The target is a ricin B lectin domain-containing protein.

Target sequence: MSAHTAPVVEAGTYRLRNVASGLLLEVYGAKTGGGANVQQGEENGSAAQLWQVSPVHDGAALHHLVNAHSGKRLDVANASTENGANIQQWRANNFGAQEWLIEQHLEAPGTVTLVSFVSGLVLEVAEGSTEDGANVQQWEDTDSPGQWWQLEPVPHSA

Starting minibinder: MRKRTEQLSFFGAILQIAAYYSQDPEFIEYVRKRAEEIKAAGLKPSSPEMKELRKKLVEDRGKVQEERAKQ

A model of the two together, with the target as the first chain:
Amino acid sequence: MSAHTAPVVEAGTYRLRNVASGLLLEVYGAKTGGGANVQQGEENGSAAQLWQVSPVHDGAALHHLVNAHSGKRLDVANASTENGANIQQWRANNFGAQEWLIEQHLEAPGTVTLVSFVSGLVLEVAEGSTEDGANVQQWEDTDSPGQWWQLEPVPHSA
Amino acid sequence: MRKRTEQLSFFGAILQIAAYYSQDPEFIEYVRKRAEEIKAAGLKPSSPEMKELRKKLVEDRGKVQEERAKQ
């Protein structure tokens, strides 16, 4: 095994845990509708806190993140390119607001930064909040722990 | 950035999308050249220049998918 080979994010189901807060990326209220808000929340066992990660096509660097409860994609609202634009779930489309580059951190395996294709901004908990229910948005990359997510694989045992 | 992996940068992801979807070698070369210019100018992925490039990529991808749907 080559020691210089960067790890690849395997397609699969993950919890996304915010490094600043220890809380999970989730769809508010386990809602299934398009436009339902995405936030951070305390781990509760819901499939609304599980995200199916896969490349947009074979070999792609860009990925879709699909909520395991609703089947909808992590989406930048209105395909906005602005700081502070909200993050929601939405039905699959081709506008680029549902495509994310997953940048792994070399000194912290399993930790990633998620860069939106549509805006070039990164997924963050607003203002680095550590509170249950704090909102998630896109913002300029400031290399801050509120913008870092630990990918925790969910095994397929059972 | 030394904290991140050496996997594809945002600019590299742009090139990969163009190469995967486009059937026009001149468009692929345009995207490559344009992305290099933007990177050399020190412009961020969030810049207006990148917005314009991504817009062209989305438009090209839409044309290719329309043509595939006609088969």
């Amino acid at each position: 095994m080559s020691a210089h080979t960067a790890p690849v994010v395997e397609a699969g189901t993950y919890r996304l845990r915010n490094v600043a807060s220890g809380l999970l990326l989730e769809v508010y209220g386990a809602k299934t509708g398009g436009g339902a808000n995405v936030q951070q929340g305390e781990e509760n066992g819901s499939a609304a806190q599980l995200w199916q990660v896969s490349p947009v096509h074979d070999g792609a660097a860009l990925h879709h993140l699909v909520n395991a409860h609703s089947g909808k994609r992590l989406d930048v609202a209105n395909a906005s390119t602005e700081n502070g634009a909200n993050i929601q779930q939405w039905r699959a489309n081709n506008f680029g607001a549902q495509e994310w580059l997953i940048e792994q951190h070399l000194e912290a395996p399993g930790t990633v930064t998620l860069v939106s294709f549509v805006s070039g901004l990164v997924l963050e908990v607003a203002e680095g909040s550590t509170e249950d229910g704090a909102n998630v948005q896109q913002w300029e990359d400031t290399d801050s722990p509120g913008q870092w997510w630990q990918l925790e694989p969910v095994p397929h045992s059972a | 950035m030394r904290k991140r992996t050496e996997q594809l940068s945002f600019f590299g992801a742009i090139l990969q999308i163009a190469a995967y979807y486009s059937q026009d070698p001149e468009f692929i070369e345009y995207v490559r050249k344009r992305a290099e210019e933007i990177k050399a100018a020190g412009l961020k992925p969030s810049s207006p220049e990148m917005k314009e490039l991504r817009k062209k990529l989305v438009e090209d991808r839409g044309k290719v998918q329309e043509e595939r749907a006609k088969q």

Every structure and outcome here comes from computational prediction, and none has been measured in the lab.

Q: What does R54V do in the binder's third helix?

A: Predicted affinity increases greatly, and this variant becomes the parent. Arginine hydrogen-bonds to the backbone of target F117 and V118 and touches S119. Valine keeps only the nonpolar contacts with F117 and V118, suggesting that a compact hydrophobic group suits this patch. Shifts elsewhere may contribute: binder K3, R4 and S46 gain contacts, although K51 loses polar ones.

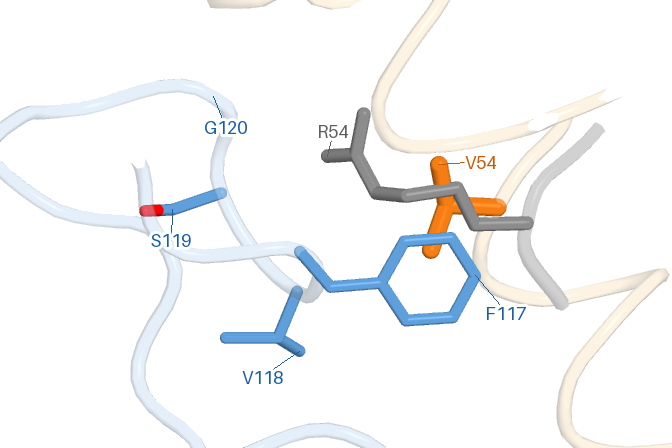
R54V, with the old side chain in gray, the new one in orange and target F117, V118, S119 and G120 in blue. These views use one predicted model apiece and draw its polar contacts as dashes; the discussion ignores those that don't recur across predictions.

Q: How do Q16M and Y21R fare together in the first helix?

A: They sharply decrease predicted affinity. In the parent, Q16 hydrogen-bonds to the backbone of target G59 and A61, and Y21 rests against target H57. Methionine cannot make those bonds and arginine lacks the ring, but the variant cannot be placed reliably, and neither substitution can be blamed alone.

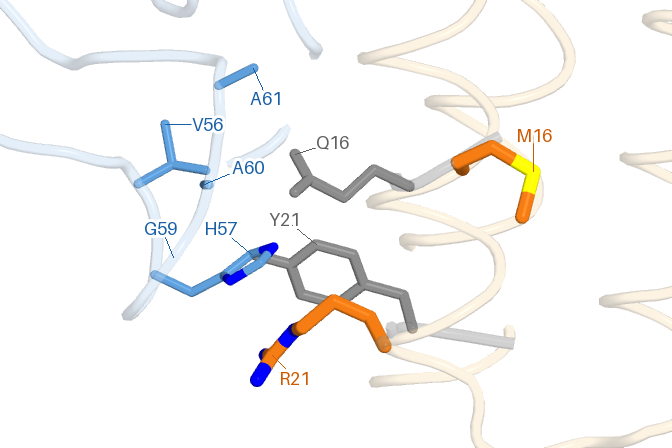
Q16M and Y21R laid onto the parent's pose, near target H57, G59 and A61.

Q: What about tryptophans in the first and third helices, I17W and V54W?

A: The result is a large decrease in predicted affinity. W17 still meets target L62 and F117, while W54 keeps F117 and V118 and adds G96. Binder K3 and K51 lose contacts elsewhere. The rings may be too bulky around F117, though the contacts alone don't explain so large a drop.

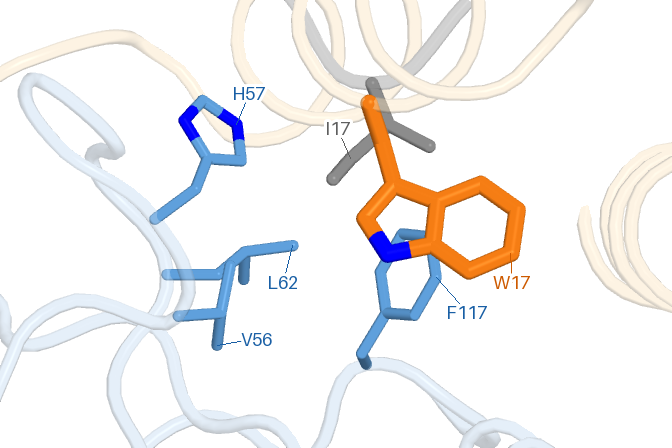
I17W beside target H57, L62 and F117.

Q: What happens with G62Q and Q65L, farther along the third helix?

A: Predicted affinity increases, and both pass into the parent. Q62 reaches target F95, where glycine has no stable contact. L65 stays against target N94 but gives up glutamine's hydrogen bond. Covering more of this loop may help, as may replacing a flexible glycine within a helix, but the trial cannot apportion credit.

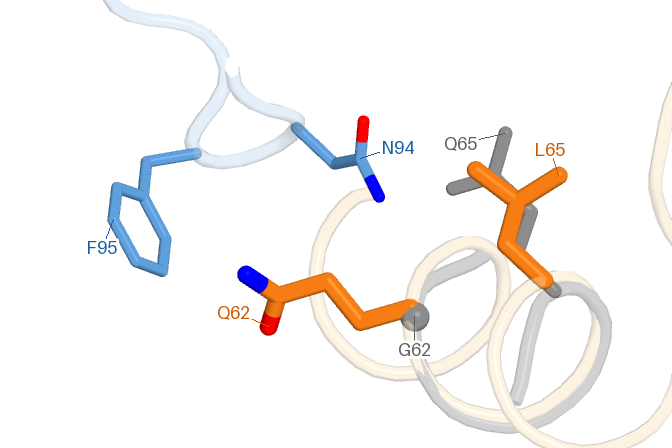
G62Q and Q65L with target N94 and F95.

Q: Does V58I, in the same helix, make a difference?

A: Predicted affinity holds steady, so the parent keeps valine. Isoleucine retains the contact with target F95 and extends to G96 and F117, a reminder that touching more residues need not improve a design.

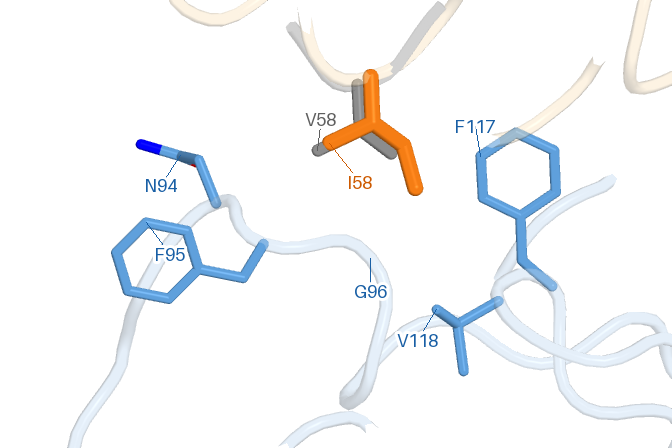
V58I near target F95, G96 and F117.

Q: How does E6A affect the binder's N-terminal loop?

A: It increases predicted affinity and joins the parent. Glutamate lies against target L106, whereas alanine sits against E103. Neighboring binder Q7 gains a hydrogen bond to the backbone of target G59 and a contact with A61, though binder R2 and I17 lose contacts. A small, uncharged residue plausibly lets the loop settle beside an acidic surface.

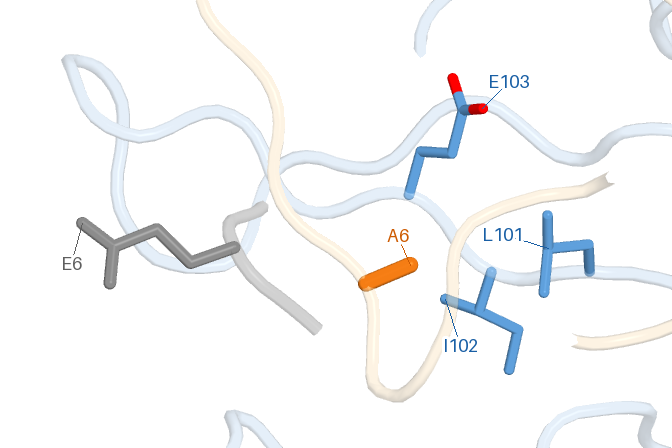
E6A near target L101, I102 and E103, with the old binder laid onto the new pose.

Q: What follows from R4K in that loop?

A: Predicted affinity barely moves, and arginine stays. R4 forms salt bridges with target E103, D141 and D143. Lysine bridges only to D141 but still lies along E103, H105 and T113, so a long, positive side chain seems sufficient.

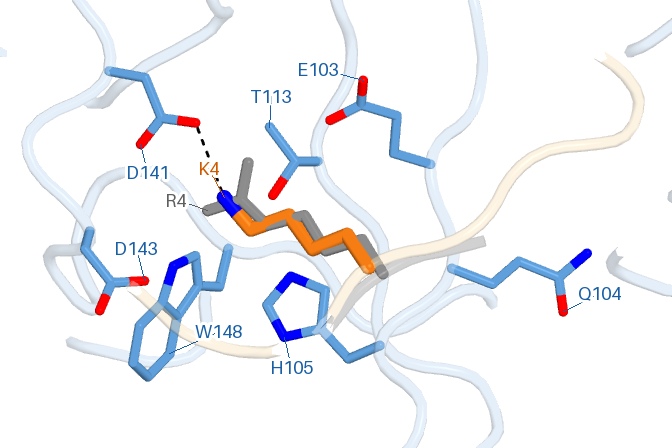
R4K among target E103, H105, T113, D141 and D143.

Q: And F10M, in the first helix?

A: There is no real change in predicted affinity, and the parent stands. Like phenylalanine, methionine contacts target L101, V115 and F117, missing only G120. This hydrophobic patch apparently doesn't require a ring.

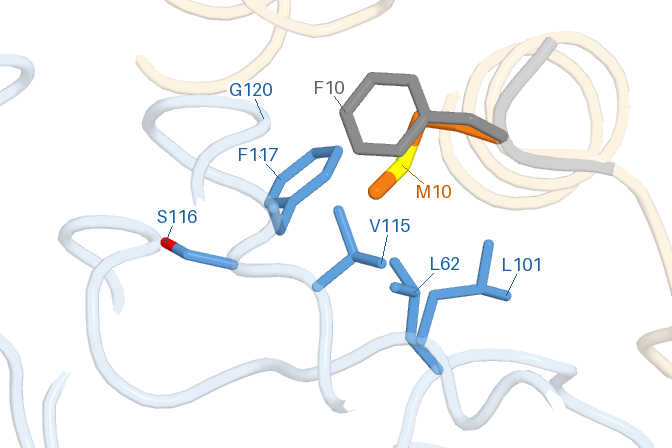
F10M with target L101, V115, F117 and G120.

Q: Back in the loop, what does R4E do?

A: Predicted affinity decreases. Glutamate loses arginine's salt bridges and moves to target L106, taking over the backbone hydrogen bond that binder K3 makes in the parent. Since lysine is tolerated, repulsion from the target's acidic cluster is the likely cause.

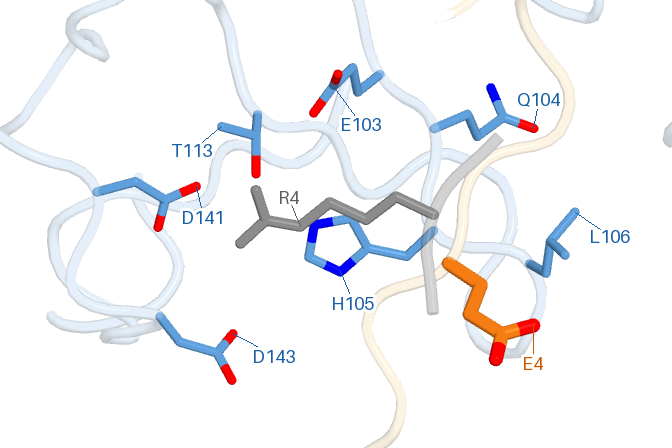
R4E with target E103, L106, D141 and D143.

Q: How does the neighboring substitution, T5N, turn out?

A: It leaves predicted affinity about level and is not kept. Both residues touch target L106 and bond to Q104 backbone to backbone. Asparagine also reaches the target's own H4, T5 and A6, with no evident benefit.

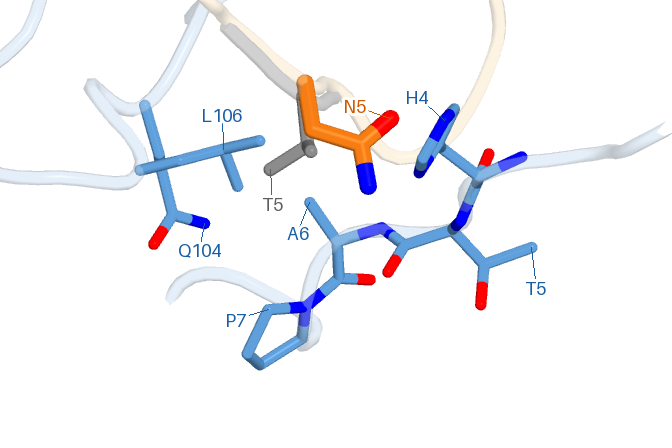
Binder T5N beside target H4, T5, A6, Q104 and L106.

Q: What is the effect of A6L?

A: A decrease in predicted affinity follows. Alanine's contact with target E103 disappears, leucine finds no lasting partner, and binder T5 loses its backbone bond to target Q104. With both glutamate and leucine trailing alanine, small size looks like the requirement here.

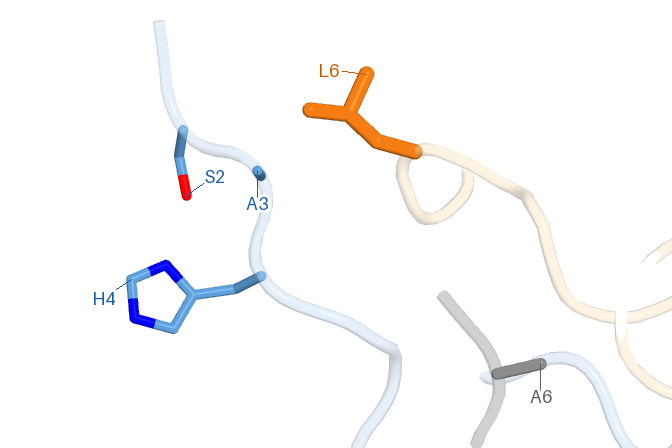
A6L near target S2, A3 and H4, with the old binder laid onto the new pose.

Q: What if M1K, at the binder's tip, accompanies V58I?

A: Predicted affinity is much the same, so neither is adopted. Methionine touches target D141 and D143, and lysine turns the D141 contact into a salt bridge. I58 adds target G96, while binder R61 loses its hydrogen bond to the N94 backbone.

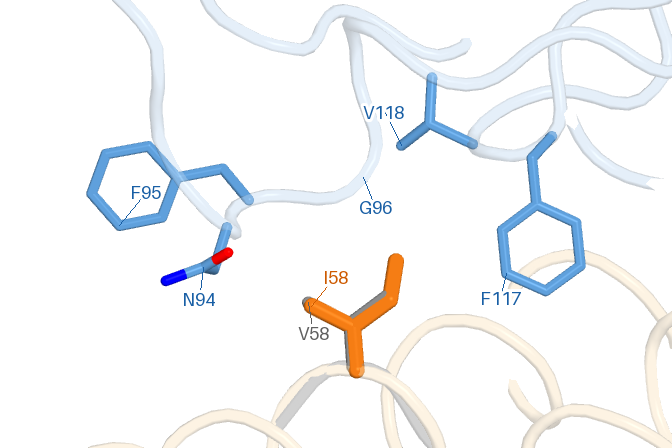
V58I with target N94, F95 and G96.

Q: How does M1Y compare with the parent?

A: The two are about equal in predicted affinity, and methionine remains. Tyrosine adds a hydrogen bond to the backbone of target D141 and a contact with T142. Extra contacts may count for little at a potentially mobile chain end.

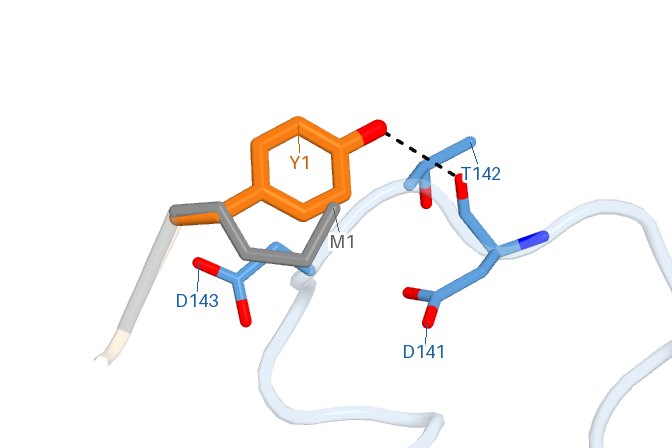
M1Y beside target D141, T142 and D143.

Q: What does L65F do in the third helix?

A: Predicted affinity is essentially unchanged, so leucine stays. Either side chain rests on target N94, and the larger ring finds no additional partner.

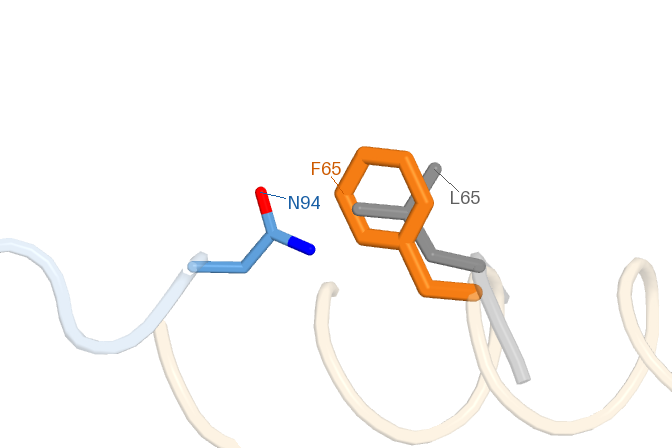
L65F next to target N94.

Q: And Y21F, in the first helix?

A: It makes little difference to predicted affinity and is not carried forward. Phenylalanine meets target H57 just as tyrosine does, suggesting that the hydroxyl is dispensable.

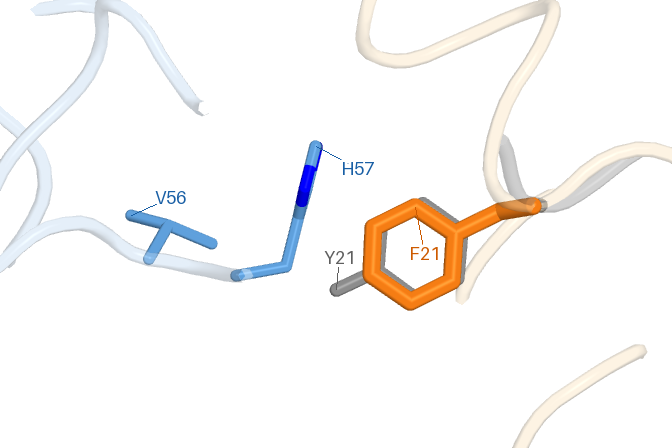
Y21F with target V56 and H57.

Q: What comes of pairing K3L in the loop with I14V in the first helix?

A: Predicted affinity stays about where it is, and the parent is retained. L3 preserves lysine's contact and backbone hydrogen bond with target L106, a bond that needs no particular side chain. V14, like isoleucine, touches target F117, which binder I17 now also reaches.

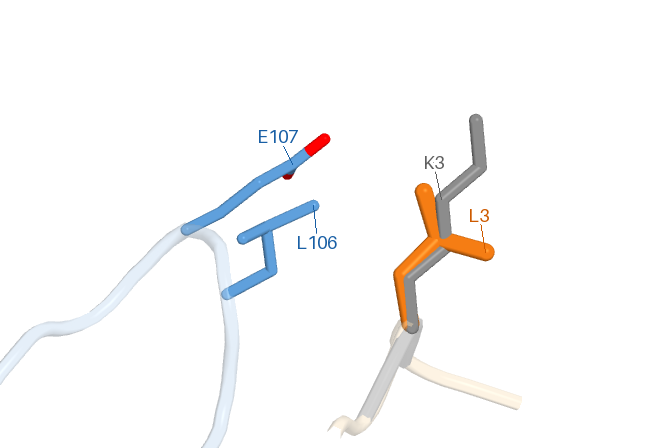
K3L beside target L106 and E107.

The best design overall carries E6A, R54V, G62Q and Q65L, and its predicted affinity is far above that of the starting design.

Final sequence: MRKRTAQLSFFGAILQIAAYYSQDPEFIEYVRKRAEEIKAAGLKPSSPEMKELVKKLVEDRQKVLEERAKQ

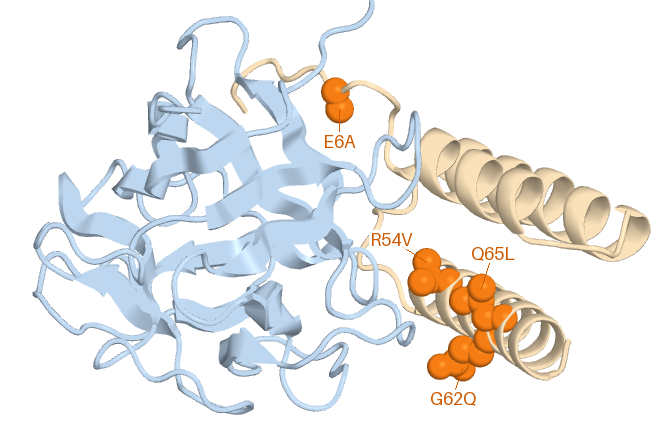
The final complex, with the target in pale blue, the binder in pale orange and the substituted side chains as orange spheres.

So what does this target want? In the binder's N-terminal loop, the predictions favor arginine or lysine at position 4, facing target E103, D141 and D143, and a small residue at position 6. The backbone at positions 3 and 5 pairs with target L106 and Q104, and these positions, like position 1, tolerate other side chains.

In the first helix, they favor hydrophobic residues at 10, 14 and 17 against target L62, L101, V115 and F117. Keeping Q16 for its hydrogen bonds and an aromatic ring at 21 for target H57 is the safer choice. In the third helix, they favor compact valine at 54 beside target F117, valine or isoleucine at 58, and the Q62 and L65 pair over target F95 and N94.

The predictions argue against a negative charge at 4, a larger residue at 6, tryptophans at both 17 and 54, and combining Q16M with Y21R.